# Minibinder replacements against ribosomal protein S18-alanine N-acetyltransferase

The target is ribosomal protein S18-alanine N-acetyltransferase from Planctomycetota.

Target sequence: MLRRRDPGCPTRQGGHVSSGQYQKQAVSVQIRWMIRRDMPEVLKIENASFEFNWTEEDFLACLRQRNCIGMVAEHENRVVGFMIYELHKTRLHILNFAVAPAFRRSAVGSQMIDKLVNKLSQQRRQEIVLEVRETNLVAQLFYFSQGFRATGVLRNHYSDSAEDAYVMQYRLDGEPAEPGMPVNRIAQY

Starting binder: QLPKISVEVTKDDFDDYIILVIIDGDWVKPPMGKDEESLEFKNDETSILAEKLSDDELKFSFYNPDGILFRILVVEVKN

All structures and binding outcomes here are computed, not measured.

## Trial 1: Asp12 to Glu

Binder Asp12, in strand 1, forms a salt bridge with target Arg125. With Glu here, predicted affinity falls far below that of the parent, the best design so far. The binder can no longer be placed reliably. The charge is unchanged, so the extra length may be responsible. Asp12 stays.

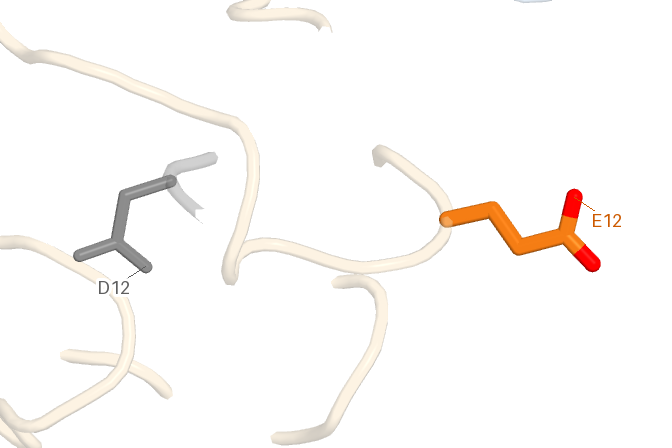
Asp12 to Glu, with the old binder overlaid on the new pose, the old side chain gray and the new orange; target residues, elsewhere blue, are too distant to draw. The close-ups each come from a single predicted structure, whose polar contacts are dashed; only those that persist from model to model count as bonds in the text.

## Trial 2: Lys29 to Leu

Binder Lys29, in a loop, hydrogen-bonds to the backbone of target Leu63, Gln65 and Cys68. The Leu form is predicted to perform far worse than the parent. No dependable complex emerges, probably because leucine has no ammonium group to engage backbone carbonyls. Lys29 stays.

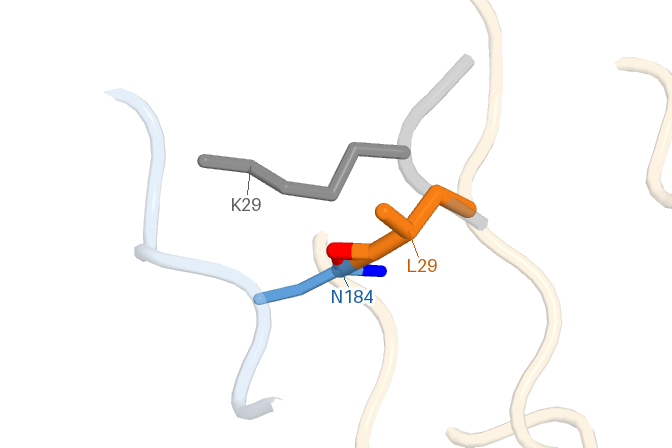
Lys29 to Leu near target Asn184, with the old binder overlaid on the new pose.

## Trial 3: Lys11 to Arg and Phe14 to Trp

Binder Lys11, in strand 1, makes a backbone hydrogen bond to target Arg66, while binder Phe14, in a loop, rests against target Lys89. For Arg and Trp together, the computed call is greatly weakened binding relative to the parent. The binding mode becomes uncertain. Added bulk may matter, but neither replacement can be blamed alone. Both are dropped.

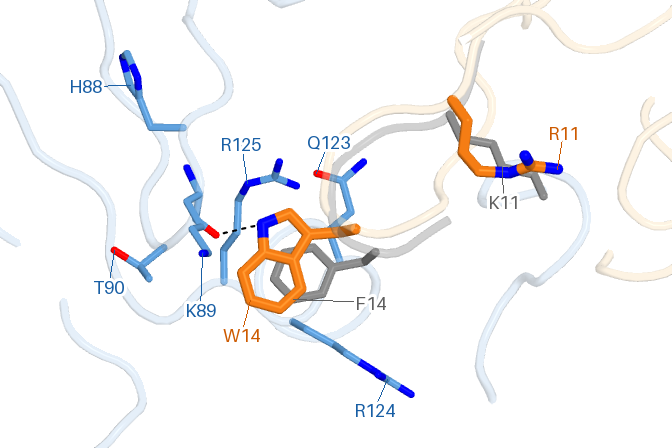
Lys11 to Arg and Phe14 to Trp, with target His88, Lys89, Arg124 and Arg125.

## Trial 4: Phe14 to Asp and Asp44 to Gly

Binder loop residues Phe14 and Asp44 respectively touch target Lys89 and form a salt bridge with target Arg37. In silico, replacing them with Asp and Gly should raise affinity over the parent.

Asp14 contacts target Lys89 and hydrogen-bonds to its backbone, adding a backbone hydrogen bond to target Arg124 and a salt bridge with Arg125. Gly44 only grazes target Ile35 and Arg37. The gain could reflect the new polar contacts or glycine's small size and flexibility. Both replacements carry forward.

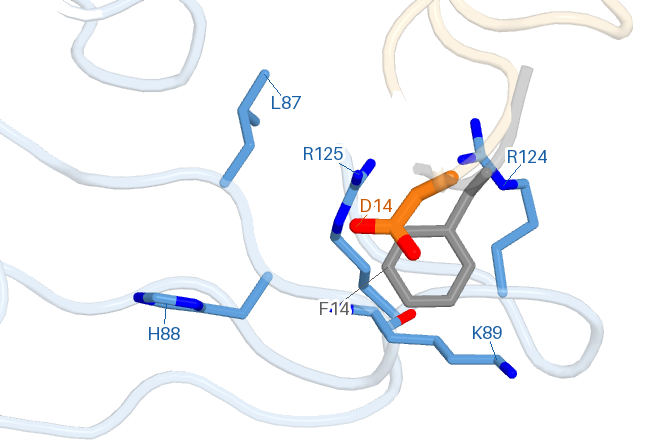
Phe14 to Asp beside target Lys89, Arg124 and Arg125, with the old binder overlaid on the new pose.

## Trial 5: Lys34 to Pro

Binder Lys34, in a loop, lies against target Arg124. When Pro replaces it, predicted binding strengthens greatly over the parent. Pro34 keeps that contact, and binder Asp26 gains hydrogen bonds to the backbone of target Arg36 and Arg37. Removing a positive charge beside arginine probably relieves repulsion, and proline may also steady the loop. Pro34 carries forward.

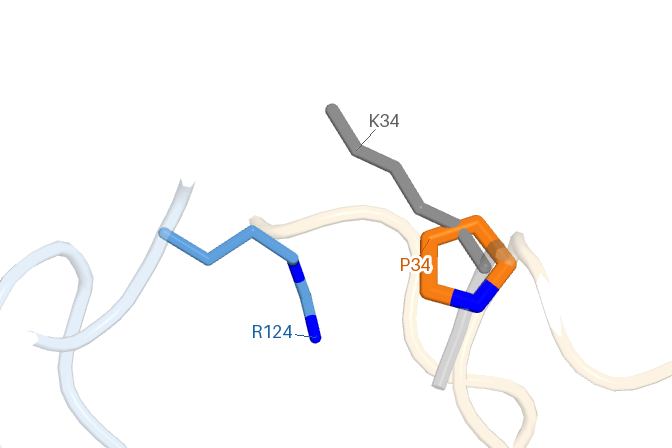
Lys34 to Pro beside target Arg124.

## Trial 6: Lys29 to Trp

Binder Lys29 still bonds to the backbone of target Leu63, Gln65 and Cys68. With Trp, the modelled association seems to deteriorate sharply from the parent's. The ring touches target Leu63 but makes none of those bonds. Binder Asp26 also loses its bonds to the target backbone, and binder Thr10 leaves target Arg66. As with leucine, losing the ammonium group is the likely cause. Lys29 stays.

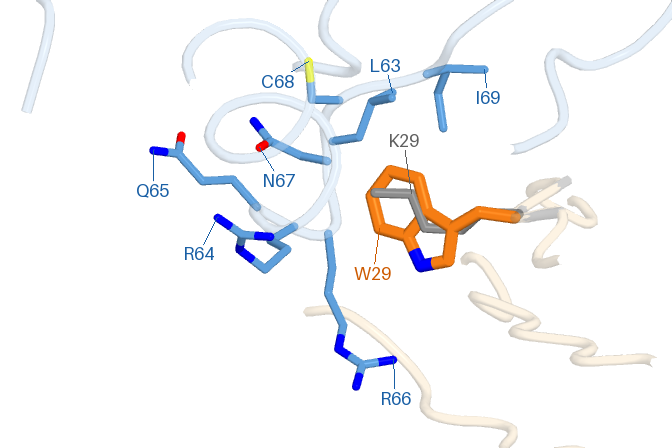
Lys29 to Trp with target Leu63 through Ile69.

## Trial 7: Gly44 to Glu

Binder Gly44 sits at the edge of target Ile35 and Arg37. The predicted affinity conferred by Glu trails that of the parent. Glu44 presses against both and forms a salt bridge with Arg37, but binder Asp26 loses its bonds to the target backbone. An acid at position 44 may compete with Asp26 for this patch, which would also fit trial 4. Gly44 stays.

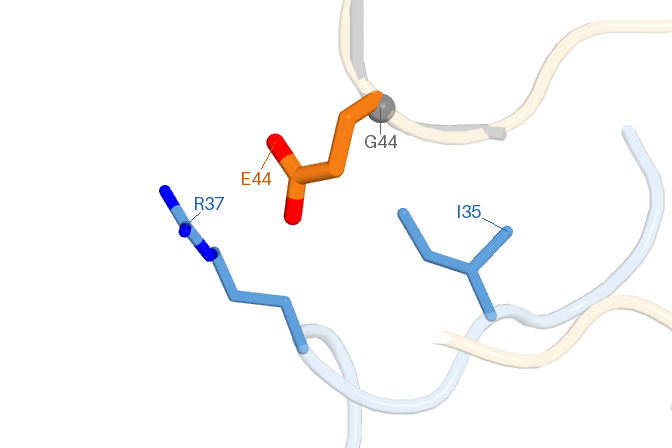
Gly44 to Glu beside target Ile35 and Arg37.

## Trial 8: Lys11 to Met

In this parent, binder Lys11 only brushes target Arg66. The Met form is expected to perform about on a par with it. Met11 makes a backbone hydrogen bond to Arg66, and binder Asp14 gains contact with target His88. A backbone bond needs no particular side chain, which may explain the tolerance. Lys11 stays.

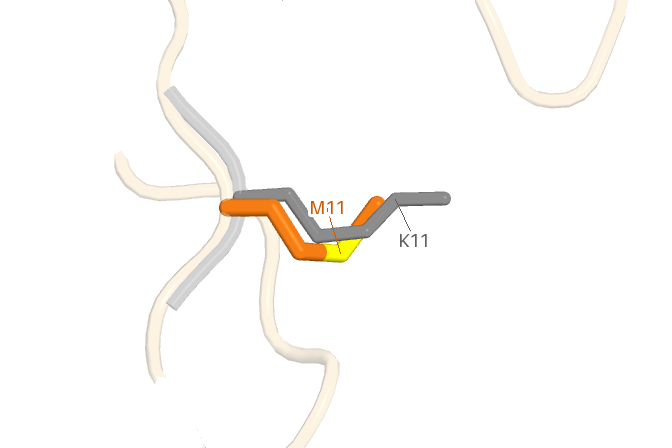
Lys11 to Met, with no target residue near enough to draw.

## Trial 9: Gly25 to Asn

Binder Gly25, in a loop, makes marginal contact with target Arg36. For Asn, the computed call is essentially unchanged binding relative to the parent. Asn25 adds a backbone hydrogen bond to Arg36, while binder Asp26 trades its bonds to the target backbone for a salt bridge with Arg36. Gains and losses plausibly cancel. Gly25 stays.

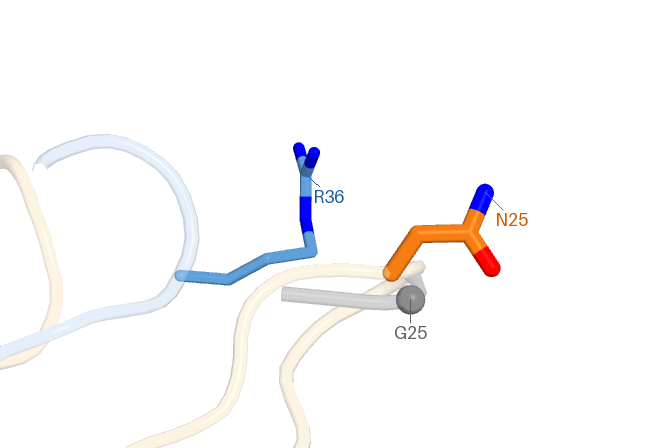
Gly25 to Asn beside target Arg36.

## Trial 10: Asp12 to Asn

Binder Asp12 now only skims target Leu87, without its original salt bridge. In silico, Asn should raise affinity above the parent's. Asn12 settles against target Arg66 and Asn67 and hydrogen-bonds to the latter, although binder Thr10 loses its packing with Arg66. Unlike glutamate, asparagine keeps aspartate's length and can donate hydrogen bonds, which may suit this spot. Asn12 carries forward.

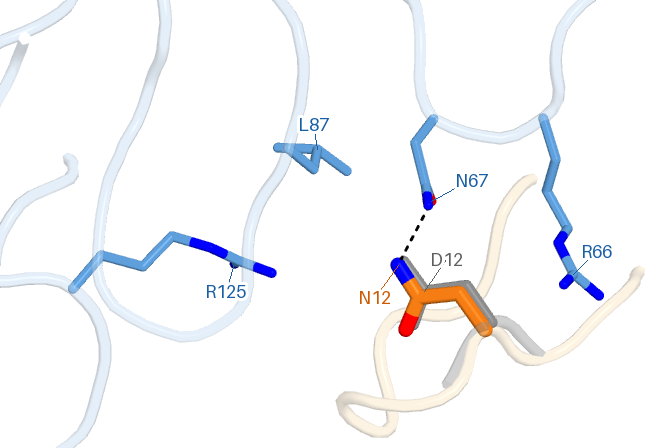
Asp12 to Asn with target Arg66, Asn67, Leu87 and Arg125.

## Trial 11: Val28 to Leu

Binder Val28, in strand 3, rests on target Ile35. When Leu is introduced, binding is predicted to weaken relative to the parent. Leu28 still meets Ile35, but binder Trp27 loses contact with it, and binder Leu39 leaves target Trp33. Compact, beta-branched valine suits strands and may position its neighbours better. Val28 stays.

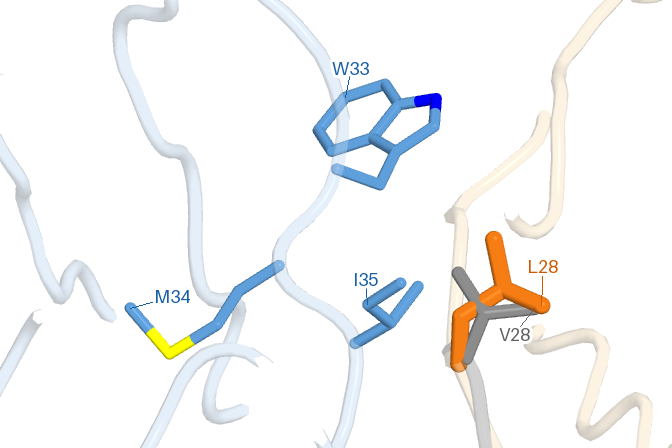
Val28 to Leu with target Trp33, Met34 and Ile35.

## Trial 12: Asp14 to Phe

Binder Asp14 touches target Lys89, makes a backbone hydrogen bond to target Arg124 and pairs with target Arg125. With Phe, the modelled association seems to improve on the parent's. The salt bridge goes, but the backbone bond remains and the ring lies across target Leu87, His88 and Lys89.

Broader packing apparently outweighs the charge pair. This hints that Gly44 drove the gain in trial 4, though the surrounding design has since changed. Phe14 carries forward.

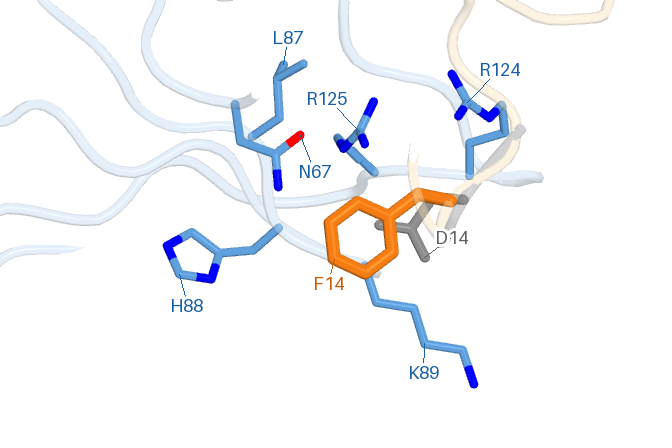
Asp14 to Phe with target Leu87, His88, Lys89, Arg124 and Arg125.

## Trial 13: Thr10 to Ile and Phe41 to Met

Binder Thr10, in strand 1, grazes target Arg66, and binder Phe41, in strand 4, leans on target Trp33. The predicted affinity conferred by Ile and Met together roughly equals the parent's. Ile10 sits closer against Arg66, Met41 scarcely reaches Trp33, and binder Lys11 loses its backbone bond to Arg66. These effects may offset one another or all be small. Neither replacement is kept.

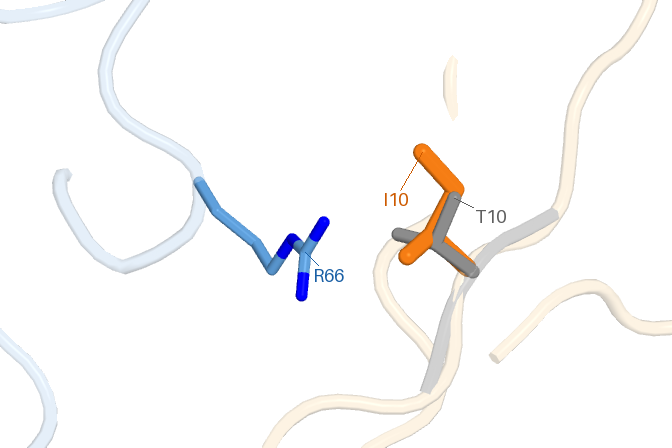
Thr10 to Ile beside target Arg66.

## Trial 14: Lys29 to Leu and Lys42 to Gln

Binder Lys29 bonds to the backbone of target Leu63, Gln65 and Cys68, while binder Lys42, in strand 4, brushes target Ile35. The form with Leu and Gln is predicted to perform far worse than the parent.

Both new residues make only glancing contacts, Leu29 with target Met34, Leu63 and Ile69, and Gln42 with target Arg32 and Ile35. Binder Lys11, Asn12 and Asp26 also lose interactions. Trial 2 points to Leu29 as the likely cause, leaving the effect of Gln42 unknown. Both are dropped.

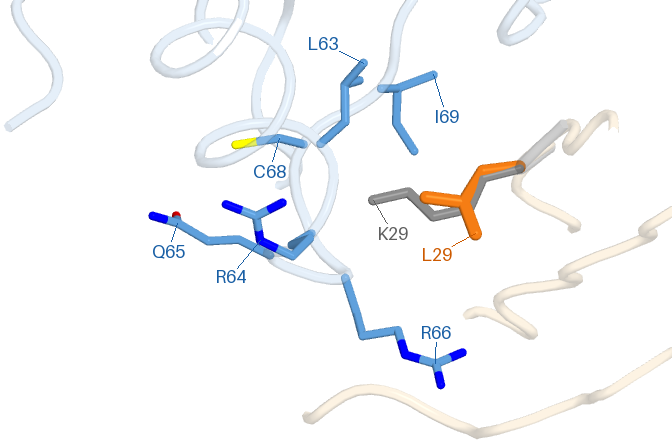
Lys29 to Leu with target Leu63, Gln65, Cys68 and Ile69.

## Trial 15: Asp26 to Trp

Binder Asp26, in strand 3, hydrogen-bonds to the backbone of target Arg36 and Arg37 and forms a salt bridge with Arg37. For Trp, the computed call is binding far weaker than the parent's. The ring lies against both arginines, but this packing apparently cannot substitute for a carboxylate that accepts backbone hydrogen bonds and complements their charge. Asp26 stays.

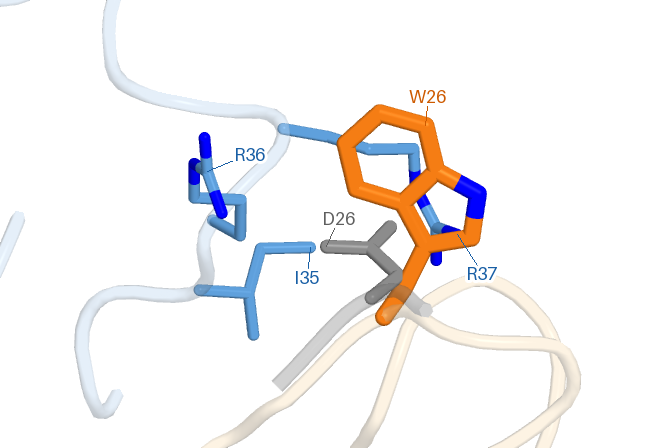
Asp26 to Trp with target Ile35, Arg36 and Arg37.

## Trial 16: Phe14 to Ile

Binder Phe14 covers target Leu87, His88 and Lys89 and makes a backbone hydrogen bond to target Arg124. In silico, Ile should lower affinity far below the parent's. The resulting placement is too uncertain to interpret. Hydrophobicity alone seems insufficient, and a beta-branched side chain may fit this loop poorly. Phe14 stays.

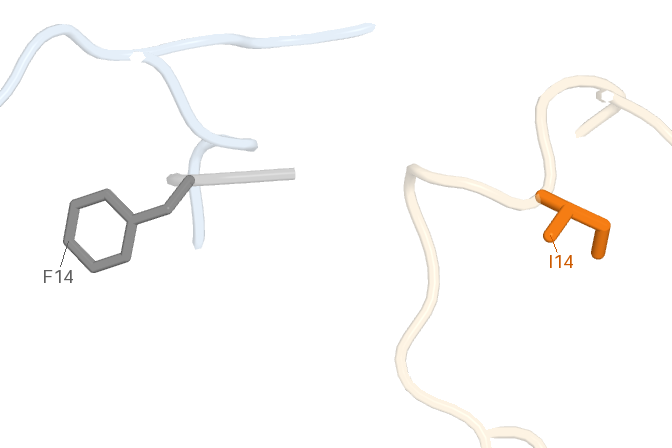
Phe14 to Ile, with the old binder overlaid on the new pose and no target residue near enough to draw.

## Trial 17: Phe14 to Glu

Binder Phe14 starts from the same contacts with target Leu87, His88, Lys89 and Arg124. When Glu takes its place, binding is expected to weaken relative to the parent. Glu14 retains His88 and Lys89 but loses Leu87 and the bond to Arg124. Those losses probably outweigh the added packing of binder Asn12 against target Asn67. Phe14 stays.

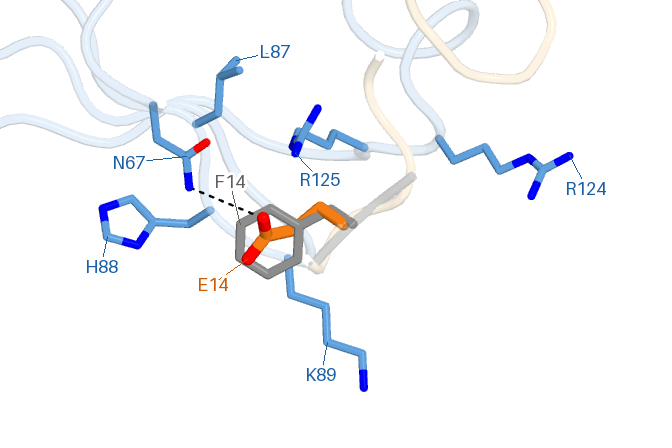
Phe14 to Glu with target Asn67, Leu87, His88, Lys89, Arg124 and Arg125.

## The final design

The best design, from trial 12, differs from the start by Asp12 to Asn, Lys34 to Pro and Asp44 to Gly. It is predicted to bind far better than the start, with a confidently modelled interface.

Final binder: QLPKISVEVTKNDFDDYIILVIIDGDWVKPPMGPDEESLEFKNGETSILAEKLSDDELKFSFYNPDGILFRILVVEVKN

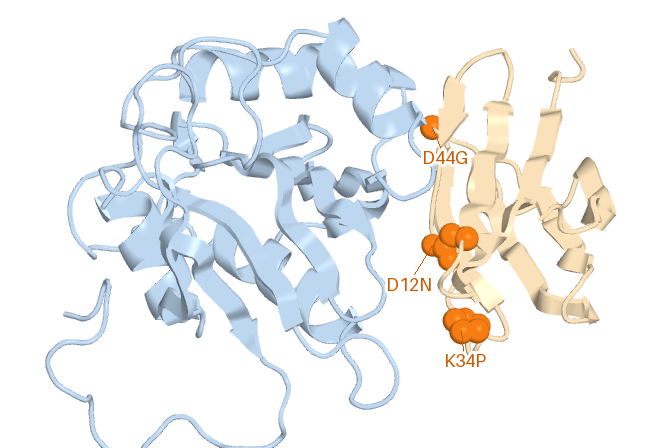
The final complex, with the target pale blue, the binder pale orange and side chains that differ from the start as orange spheres.

## What this target wants

The predictions favor polar side chains that engage the target's backbone: binder Lys29 at target Leu63, Gln65 and Cys68, and binder Asp26 at target Arg36 and Arg37. The hydrophobic replacements tried at either position cost heavily. Between them, Val28 is preferred to Leu against target Ile35. Binder Trp27, Pro30 and Pro31 add packing around target Trp33 and Ile35, and binder Asp16 pairs with target Arg124 and Arg125, though these positions are untested.

At binder position 14, the predictions favor a phenyl ring across target Leu87 to Lys89 over either acid, and strongly over Ile. They prefer a short amide at binder position 12, proline over lysine at 34, and glycine over glutamate at 44. Binder positions 10, 11, 25 and 41 tolerate some change.

Although the site is rich in arginine, adding acids does not reliably improve predicted binding. The favored design avoids a like charge beside target Arg124 and does not give up backbone hydrogen bonds or broad packing for an extra salt bridge.